# Side-chain changes in a minibinder against an HTH marR-type domain-containing protein

A glycine lies midway along one helix of the target, an HTH marR-type domain-containing protein, leaving an opening in the surface beside an arginine. A 63-residue minibinder is modelled across this helix. All structures and effects described here come from computation, with interfaces judged by a score and nothing measured experimentally.

Target sequence: MWEMAGSALMDGRILGYLMMMREPYVSSADLGSALSASAGSVSMSTRRLVDSGFIKRHVVPGDRSHYFRAEDDIWGSWLAGERRYLDRQRITIEQGLSVLDPANGQDEEVRRRLVNGRDYMAWVSQYHRKMLADWEAFKADRDETAQEAEPTPPDPSQEPR

Starting binder: SITNAEELLDYLAELIASDKYSPEQKTKLFIIFMEVLYAYRQGVELSEEIVREILEEIEEVIQ

The predicted pose of the binder on its target:
């Protein structure tokens, strides 16, 4: 419990740092120095964050150091992760259904509750797929609008406060 | 009083929205906000001790 909380907090701290940095990427050594974190902790956290789709490894030709940067759209990655979680829960419930004895009438209510849970996960997962697709469409439309406007100098008040 | 991750996130959002703090302070607050938000979304409960430690960190940033 405590160790899991500390690990999740370190992941979030690294992600926040990478989101706010001005540099295009940072080495794991510099990341450790900036956050006063051990090389082992940084290595484990960056591996988890890469695997979850929140940050990317960056390769510098001729340099064997490990470099990282935040994904441009960590929020879309987060939404995709929620859908995968729901899909995994649906599969787990399906495995639970396989334990029930079809000849045992007393299992009928248990089976109904598990089927309802499986169906709930599938139903919500479809909405997450639609939300992600709509988000991707929004980004594409936003980017097309920005490209059409590029010949004009940008409005200095355009950036959020 | 602040005792959990949701209350920490609300507090941090208020501080970040305030006109009282420098961009440097707000950068540090945002990093703490992401720290708590990430743990919260992972389903990790923060103990009262951890909440207190995070509050101390916030207070150091804004003092």
């Amino acid at each position: 419990m405590w160790e899991m909380a500390g690990s999740a907090l370190m992941d979030g701290r690294i992600l926040g740092y990478l989101m706010m940095m001005r540099e295009p990427y940072v080495s794991s050594a510099d990341l450790g120095s900036a956050l006063s974190a051990s090389a082992g902790s940084v290595s484990m956290s960056t591996r988890r964050l890469v695997d979850s789709g929140f940050i990317k490894r960056h390769v510098v030709p001729g340099d064997r150091s490990h470099y990282f940067r935040a994904e441009d759209d960590i929020w879309g990655s987060w939404l995709a992760g929620e859908r995968r979680y729901l899909d995994r829960q649906r599969i787990t419930i399906e495995q639970g259904l396989s334990v029930l004895d079809p000849a045992n009438g007393q299992d009928e209510e248990v089976r109904r509750r598990l089927v309802n849970g499986r169906d709930y996960m599938a139903w919500v997962s479809q909405y997450h797929r639609k939300m992600l697709a709509d988000w991707e469409a929004f980004k594409a439309d936003r980017d097309e609008t920005a490209q059409e406007a590029e010949p004009t100098p940008p409005d200095p008040s355009q950036e959020p406060r | 009083s602040i005792t959990n991750a949701e209350e920490l996130l609300d507090y941090l959002a208020e501080l970040i929205a305030s006109d009282k703090y420098s961009p440097e302070q707000k950068t540090k607050l945002f990093i703490i906000f992401m720290e708590v938000l990430y743990a919260y979304r992972q389903g990790v409960e923060l103990s009262e001790e951890i909440v207190r430690e995070i509050l101390e960190e916030i207070e150091e940033v804004i003092q």

The binder's second helix supplies most of the contacts, joined by the following loop and third helix. Each mutant is built on and compared with the working design, the best one so far.

## M to V at position 34, R to G at position 41, S to A at position 47

Binder M34 lies against target L15, G16, M19, W75 and W78. Binder R41 touches target W78 and forms a salt bridge with E82, while the binder's S47 has no consistent partner. The mutant ranks about level and is not kept. V34 loses both tryptophans and G41 loses the bridge. These contacts appear dispensable here, although new ones, from binder E35 to target G12 and binder V44 to target M4, may compensate.

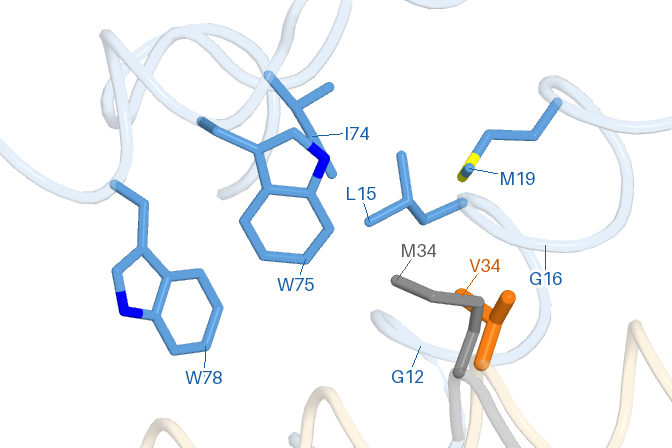
M to V at position 34 near target L15, G16, M19 and W78, with the old side chain gray, the new one orange and target residues blue. Dashes in these pictures mark polar contacts in a single prediction; only those that persist from model to model count as bonds in the text.

## E to R at position 35, A to P at position 39

Binder E35 rests on target L9 and pairs with R13, and binder A39 touches target A8 and L9. This mutant is inferior by the score, and no reliable complex is predicted. Repulsion between the new arginine and target R13 is a plausible cause, but the proline's effect is not separated from it.

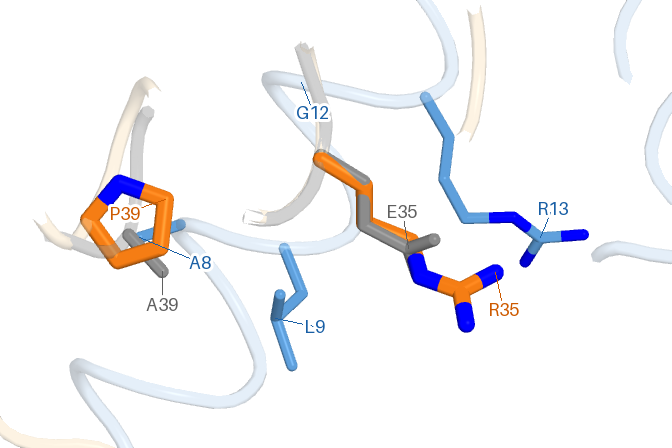
E to R at position 35 and A to P at position 39, with target A8, L9 and R13.

## R to K at position 41, Q to K at position 42

Binder R41 contacts target W78 and E82, whereas its neighbor Q42 makes no lasting contact. The score is essentially unchanged, and the working design stays. K41 keeps both the packing and the salt bridge, as expected of another long, positive side chain. K42 finds no partner.

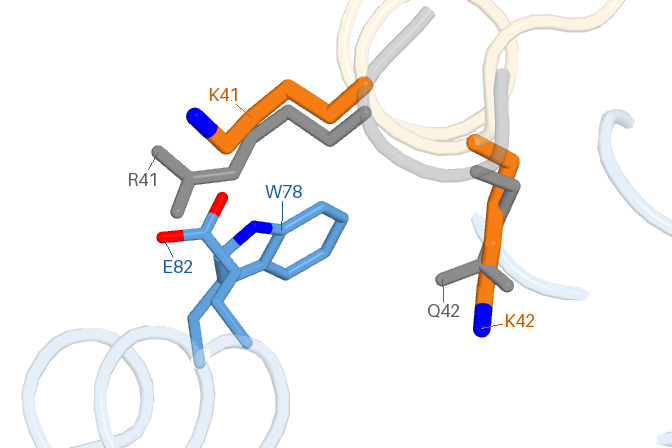
R to K at position 41 and Q to K at position 42, with target W78 and E82.

## M to Q at position 34, L to F at position 37, Y to W at position 38

Binder M34 and L37 both touch target W75 and W78. Binder Y38 sits over the glycine, target G12, among A8, D11, L49, F54 and W78. The mutant ranks worse and cannot be placed with confidence. Two larger rings may crowd the site, and glutamine brings a polar group into greasy surroundings.

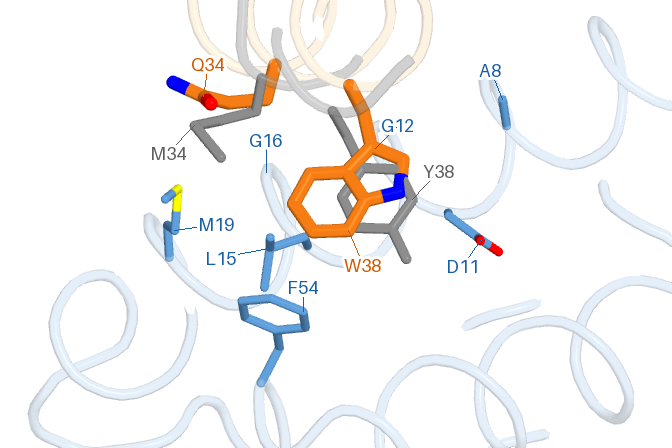
Y to W at position 38 and M to Q at position 34, with target D11, G12, L15 and F54.

## Y to H at position 38, R to L at position 41, E to W at position 57

Binder Y38 occupies the hollow at target G12, while binder R41 and E57 form salt bridges with target E82 and R13, respectively. The result is far inferior by the score, with an uncertain binding arrangement. Histidine, smaller and more polar, may fill the hollow poorly, though both bridging residues are removed too.

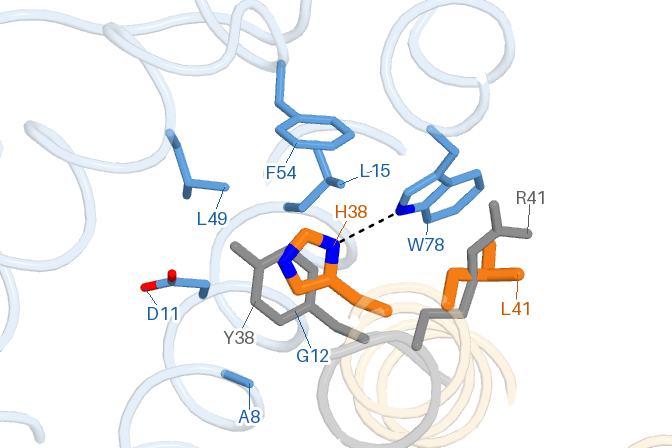
Y to H at position 38 and R to L at position 41, with target G12, F54 and W78.

## A to P at position 39, V to I at position 44

Binder A39 touches target A8 and L9, and V44, in the binder's loop, touches target A5 and A8. The mutant ranks better and becomes the working design. P39 keeps the alanine's partners, I44 lies on target M4 and A5, and binder Y38 now reaches target L15, suggesting a closer hydrophobic fit. Since proline is acceptable here, the arginine at position 35 becomes the likelier cause of the earlier decline.

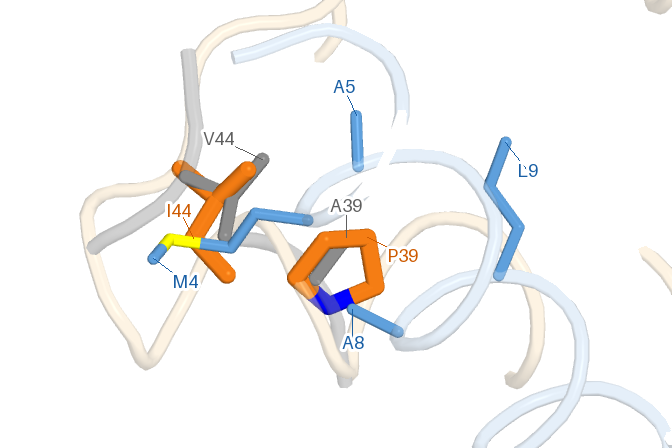
V to I at position 44 and A to P at position 39, with target M4, A5, A8 and L9.

## E to M at position 35, P to I at position 39

Binder E35 lies along target L9 and R13, with binder P39 against target A8 and L9. This pair ranks far worse. M35 adds target G12 and I39 keeps the proline's partners, but binder F30, I31 and M34 each lose a contact. Methionine cannot complement the arginine's charge, and the bulkier isoleucine may shift the helix.

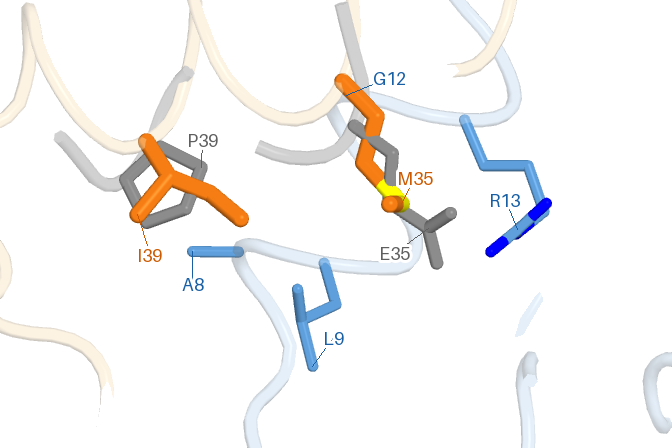
E to M at position 35 and P to I at position 39, with target A8, L9, G12 and R13.

## T to V at position 27, I to M at position 50, E to K at position 57

Binder T27 touches target M20. On the binder's third helix, I50 only grazes target L9, and E57 pairs with target R13. The mutant is superior by the score, and all three changes are carried forward. V27 stays on M20, flexible M50 spreads over target W2, A5 and L9, and binder I54 gains L9. The added nonpolar packing probably outweighs placing K57 near the like-charged R13.

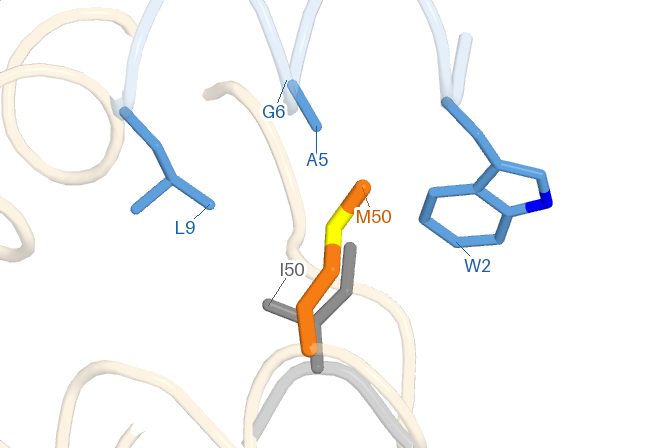
I to M at position 50, with target W2, A5 and L9.

## E to Y at position 35, I to W at position 44

Binder E35 bridges to target R13, and binder I44 covers target M4 and A5. The mutant falls far below the working design, and its placement is unreliable. Loss of the charge pair or crowding by either large ring could be responsible.

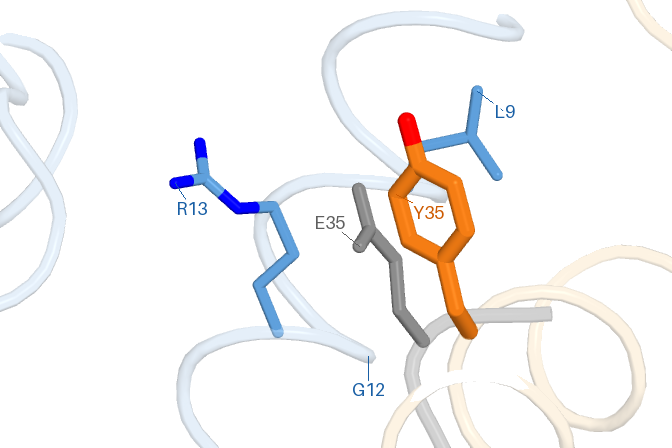
E to Y at position 35, with target L9, G12 and R13.

## E to L at position 35, R to A at position 41

Binder E35 meets target L9 and R13, while binder R41 leans on target W78. By the score this mutant is far inferior, and no dependable complex emerges. Glycine at position 41 was tolerated earlier, so suspicion falls mainly on losing the glutamate.

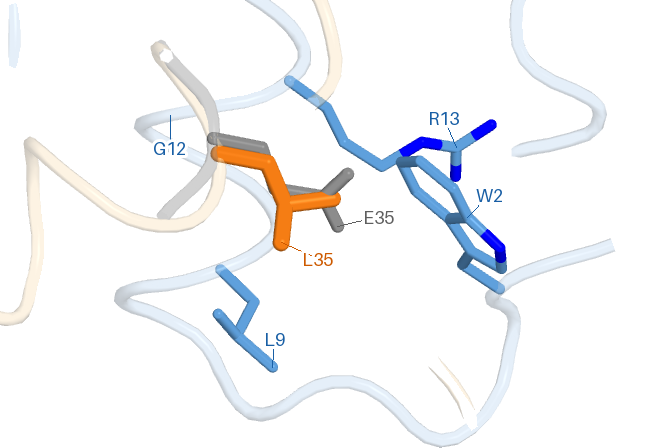
E to L at position 35, with target L9 and R13.

## D to E at position 10, A to E at position 17

D10 and A17, on the binder's first helix, have no regular contact with the target. The mutant ranks better and is adopted. Neither glutamate gains a partner, so contacts do not explain the improvement. An effect on the binder's own helix is possible.

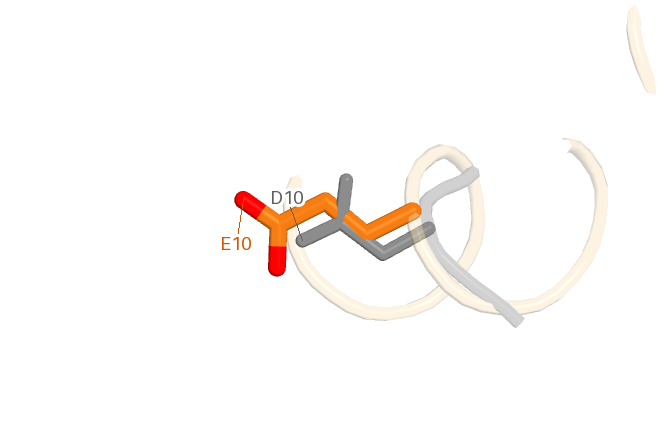
D to E at position 10, with no target residue near enough to draw.

## E to R at position 6, V to R at position 27

Binder E6 is clear of the target, and binder V27 rests on target M20. This combination is inferior by the score. R6 remains without a partner. R27 keeps the packing and hydrogen-bonds to the M20 backbone, but approaches target R22, while binder F30 loses target M19. Repulsion may cost more than the hydrogen bond returns.

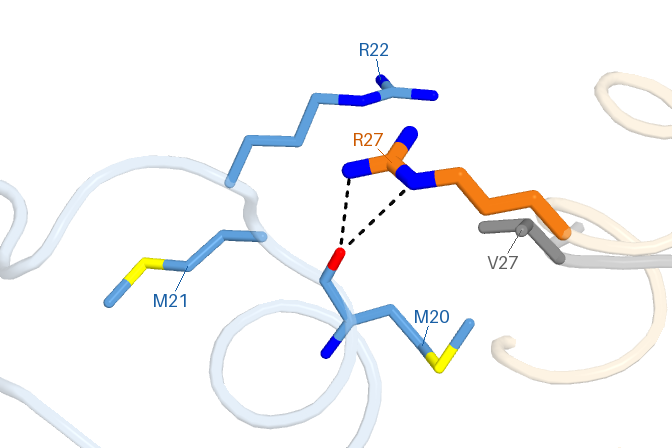
V to R at position 27, with target M20 and R22.

## Q to S at position 42, L to I at position 46

Binder Q42 lacks a stable partner, and L46, in the binder's loop, touches target L9. The ranking hardly moves, and neither change is kept. S42 makes no persistent contact, and I46 still meets L9, which seems to accept either nonpolar isomer.

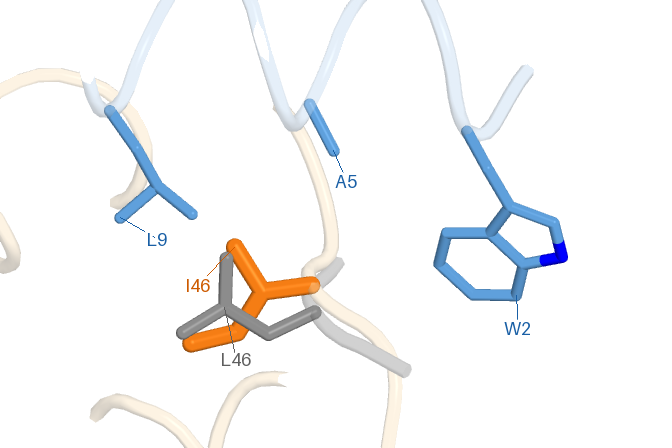
L to I at position 46, with target W2, A5 and L9.

## E to R at position 6, L to A at position 37, Q to S at position 42

Of these binder residues, only L37 consistently touches the target, at W75. The mutant is superior by the score and replaces the working design. A37 meets target W78, and S42 hydrogen-bonds to the backbone of target G81 and, through its own backbone, to R88. Binder R41 gains a hydrogen bond to the W78 backbone and packs against G81 and E82, while R6 stays unengaged. Serine made no such bonds with leucine at position 37, so the smaller alanine may let the helices approach more closely.

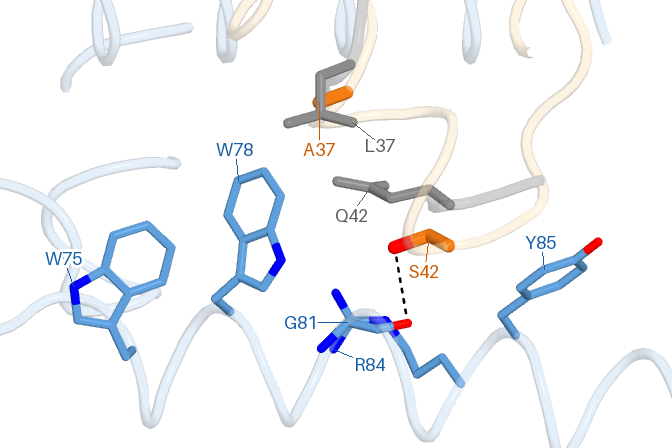
Q to S at position 42 and L to A at position 37, with target W75, W78 and G81.

## R to E at position 41, M to R at position 50

Binder R41 engages target W78, G81 and E82, and binder M50 covers target W2, A5 and L9. The mutant ranks far worse. E41 has no steady partner, R50 keeps only L9, and binder M34 and A37 lose target W78. Target E82 may repel the glutamate, and arginine probably suits the nonpolar patch poorly.

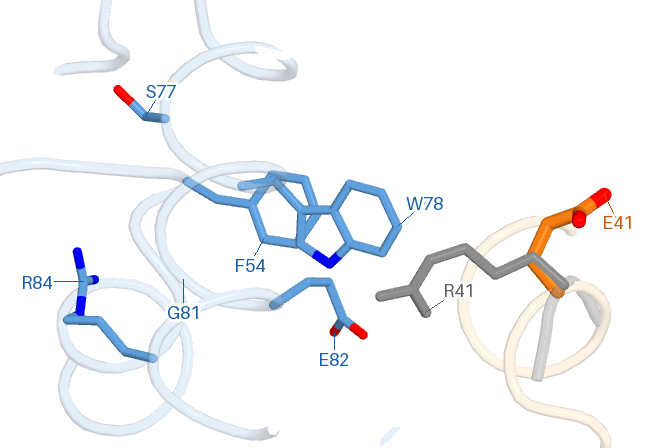
R to E at position 41, with target W78, G81, E82 and R84.

## G to Y at position 43, E to W at position 45

In the binder's loop, G43 brushes target Y85 and R88, and E45 brushes target W2 and A5. The score places this mutant far below the working design. Y43 settles on Y85, W45 gains nothing, and binder R41 loses target E82. These small differences hardly explain the drop, but the turn may need backbone angles that glycine adopts most easily.

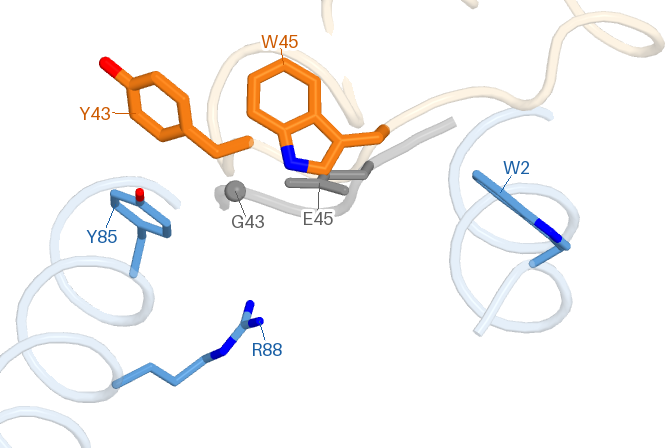
G to Y at position 43 and E to W at position 45, with target W2, Y85 and R88.

## S to G at position 42, E to R at position 45, S to N at position 47

Binder S42 hydrogen-bonds to target G81 and R88, binder E45 skims target W2 and A5, and binder S47 touches W2. The mutant ranks worse. G42 makes neither hydrogen bond, and binder R41 loses G81, which together offer the likeliest explanation. R45 remains peripheral and N47 keeps W2.

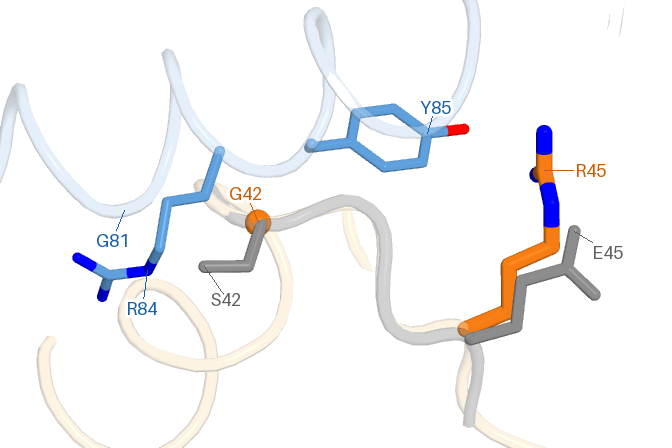
S to G at position 42 and E to R at position 45, with target G81, R84 and Y85.

## A to I at position 37, Y to L at position 38, E to S at position 45

Binder A37 touches target W78, binder Y38 fills the hollow at target G12, and binder E45 is marginal to the interface. The mutant is far inferior by the score and has no well-defined position on the target. Leucine lacks the ring's reach, and isoleucine may restore unwelcome bulk beside W78.

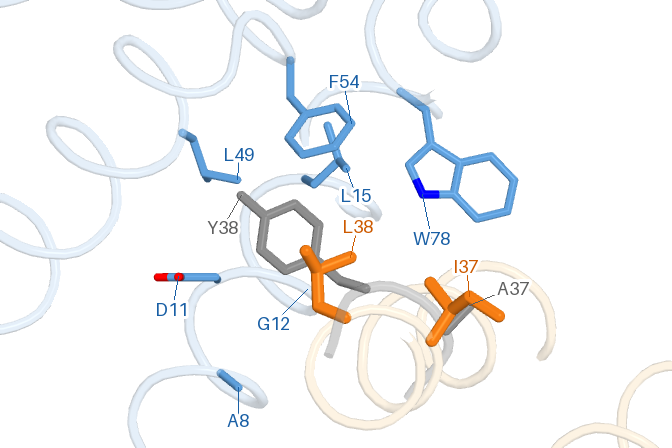
Y to L at position 38 and A to I at position 37, with target G12, L15, F54 and W78.

## What the target favors

The best design is the mutant that introduced R6, A37 and S42 into the binder. It ranks far better than the start and has a confidently predicted interface.

Final binder: SITNARELLEYLAELIESDKYSPEQKVKLFIIFMEVAYPYRSGIELSEEMVREILEKIEEVIQ

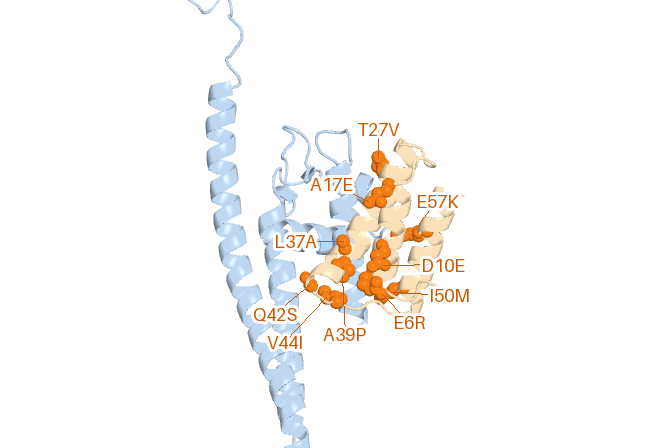
The final complex, with the target pale blue, the binder pale orange and side chains that differ from the start as orange spheres.

The predictions favor a binder helix with tyrosine at position 38, over target G12, and glutamate at position 35, against target R13. Every mutant replacing either ranks worse, although each also carries other changes.

Around this center, the favored binder residues are nonpolar: V27, F30, I31 and M34 along the target stretch from L15 to M20, compact P39 on target A8, and I44, L46 and M50 on the patch formed by target W2, M4, A5 and L9. Facing target W78 and G81, the preferred combination is a small A37, a long, positive R41 and a hydrogen-bonding S42.

The modelled results argue against arginine at binder positions 27, 35 and 50, an acid at position 41, and large rings at loop positions 43 to 45. Salt bridges appear unequal in value: the one from binder position 57 to target R13 is lost in an improving mutant, whereas the one from position 35 is worth preserving.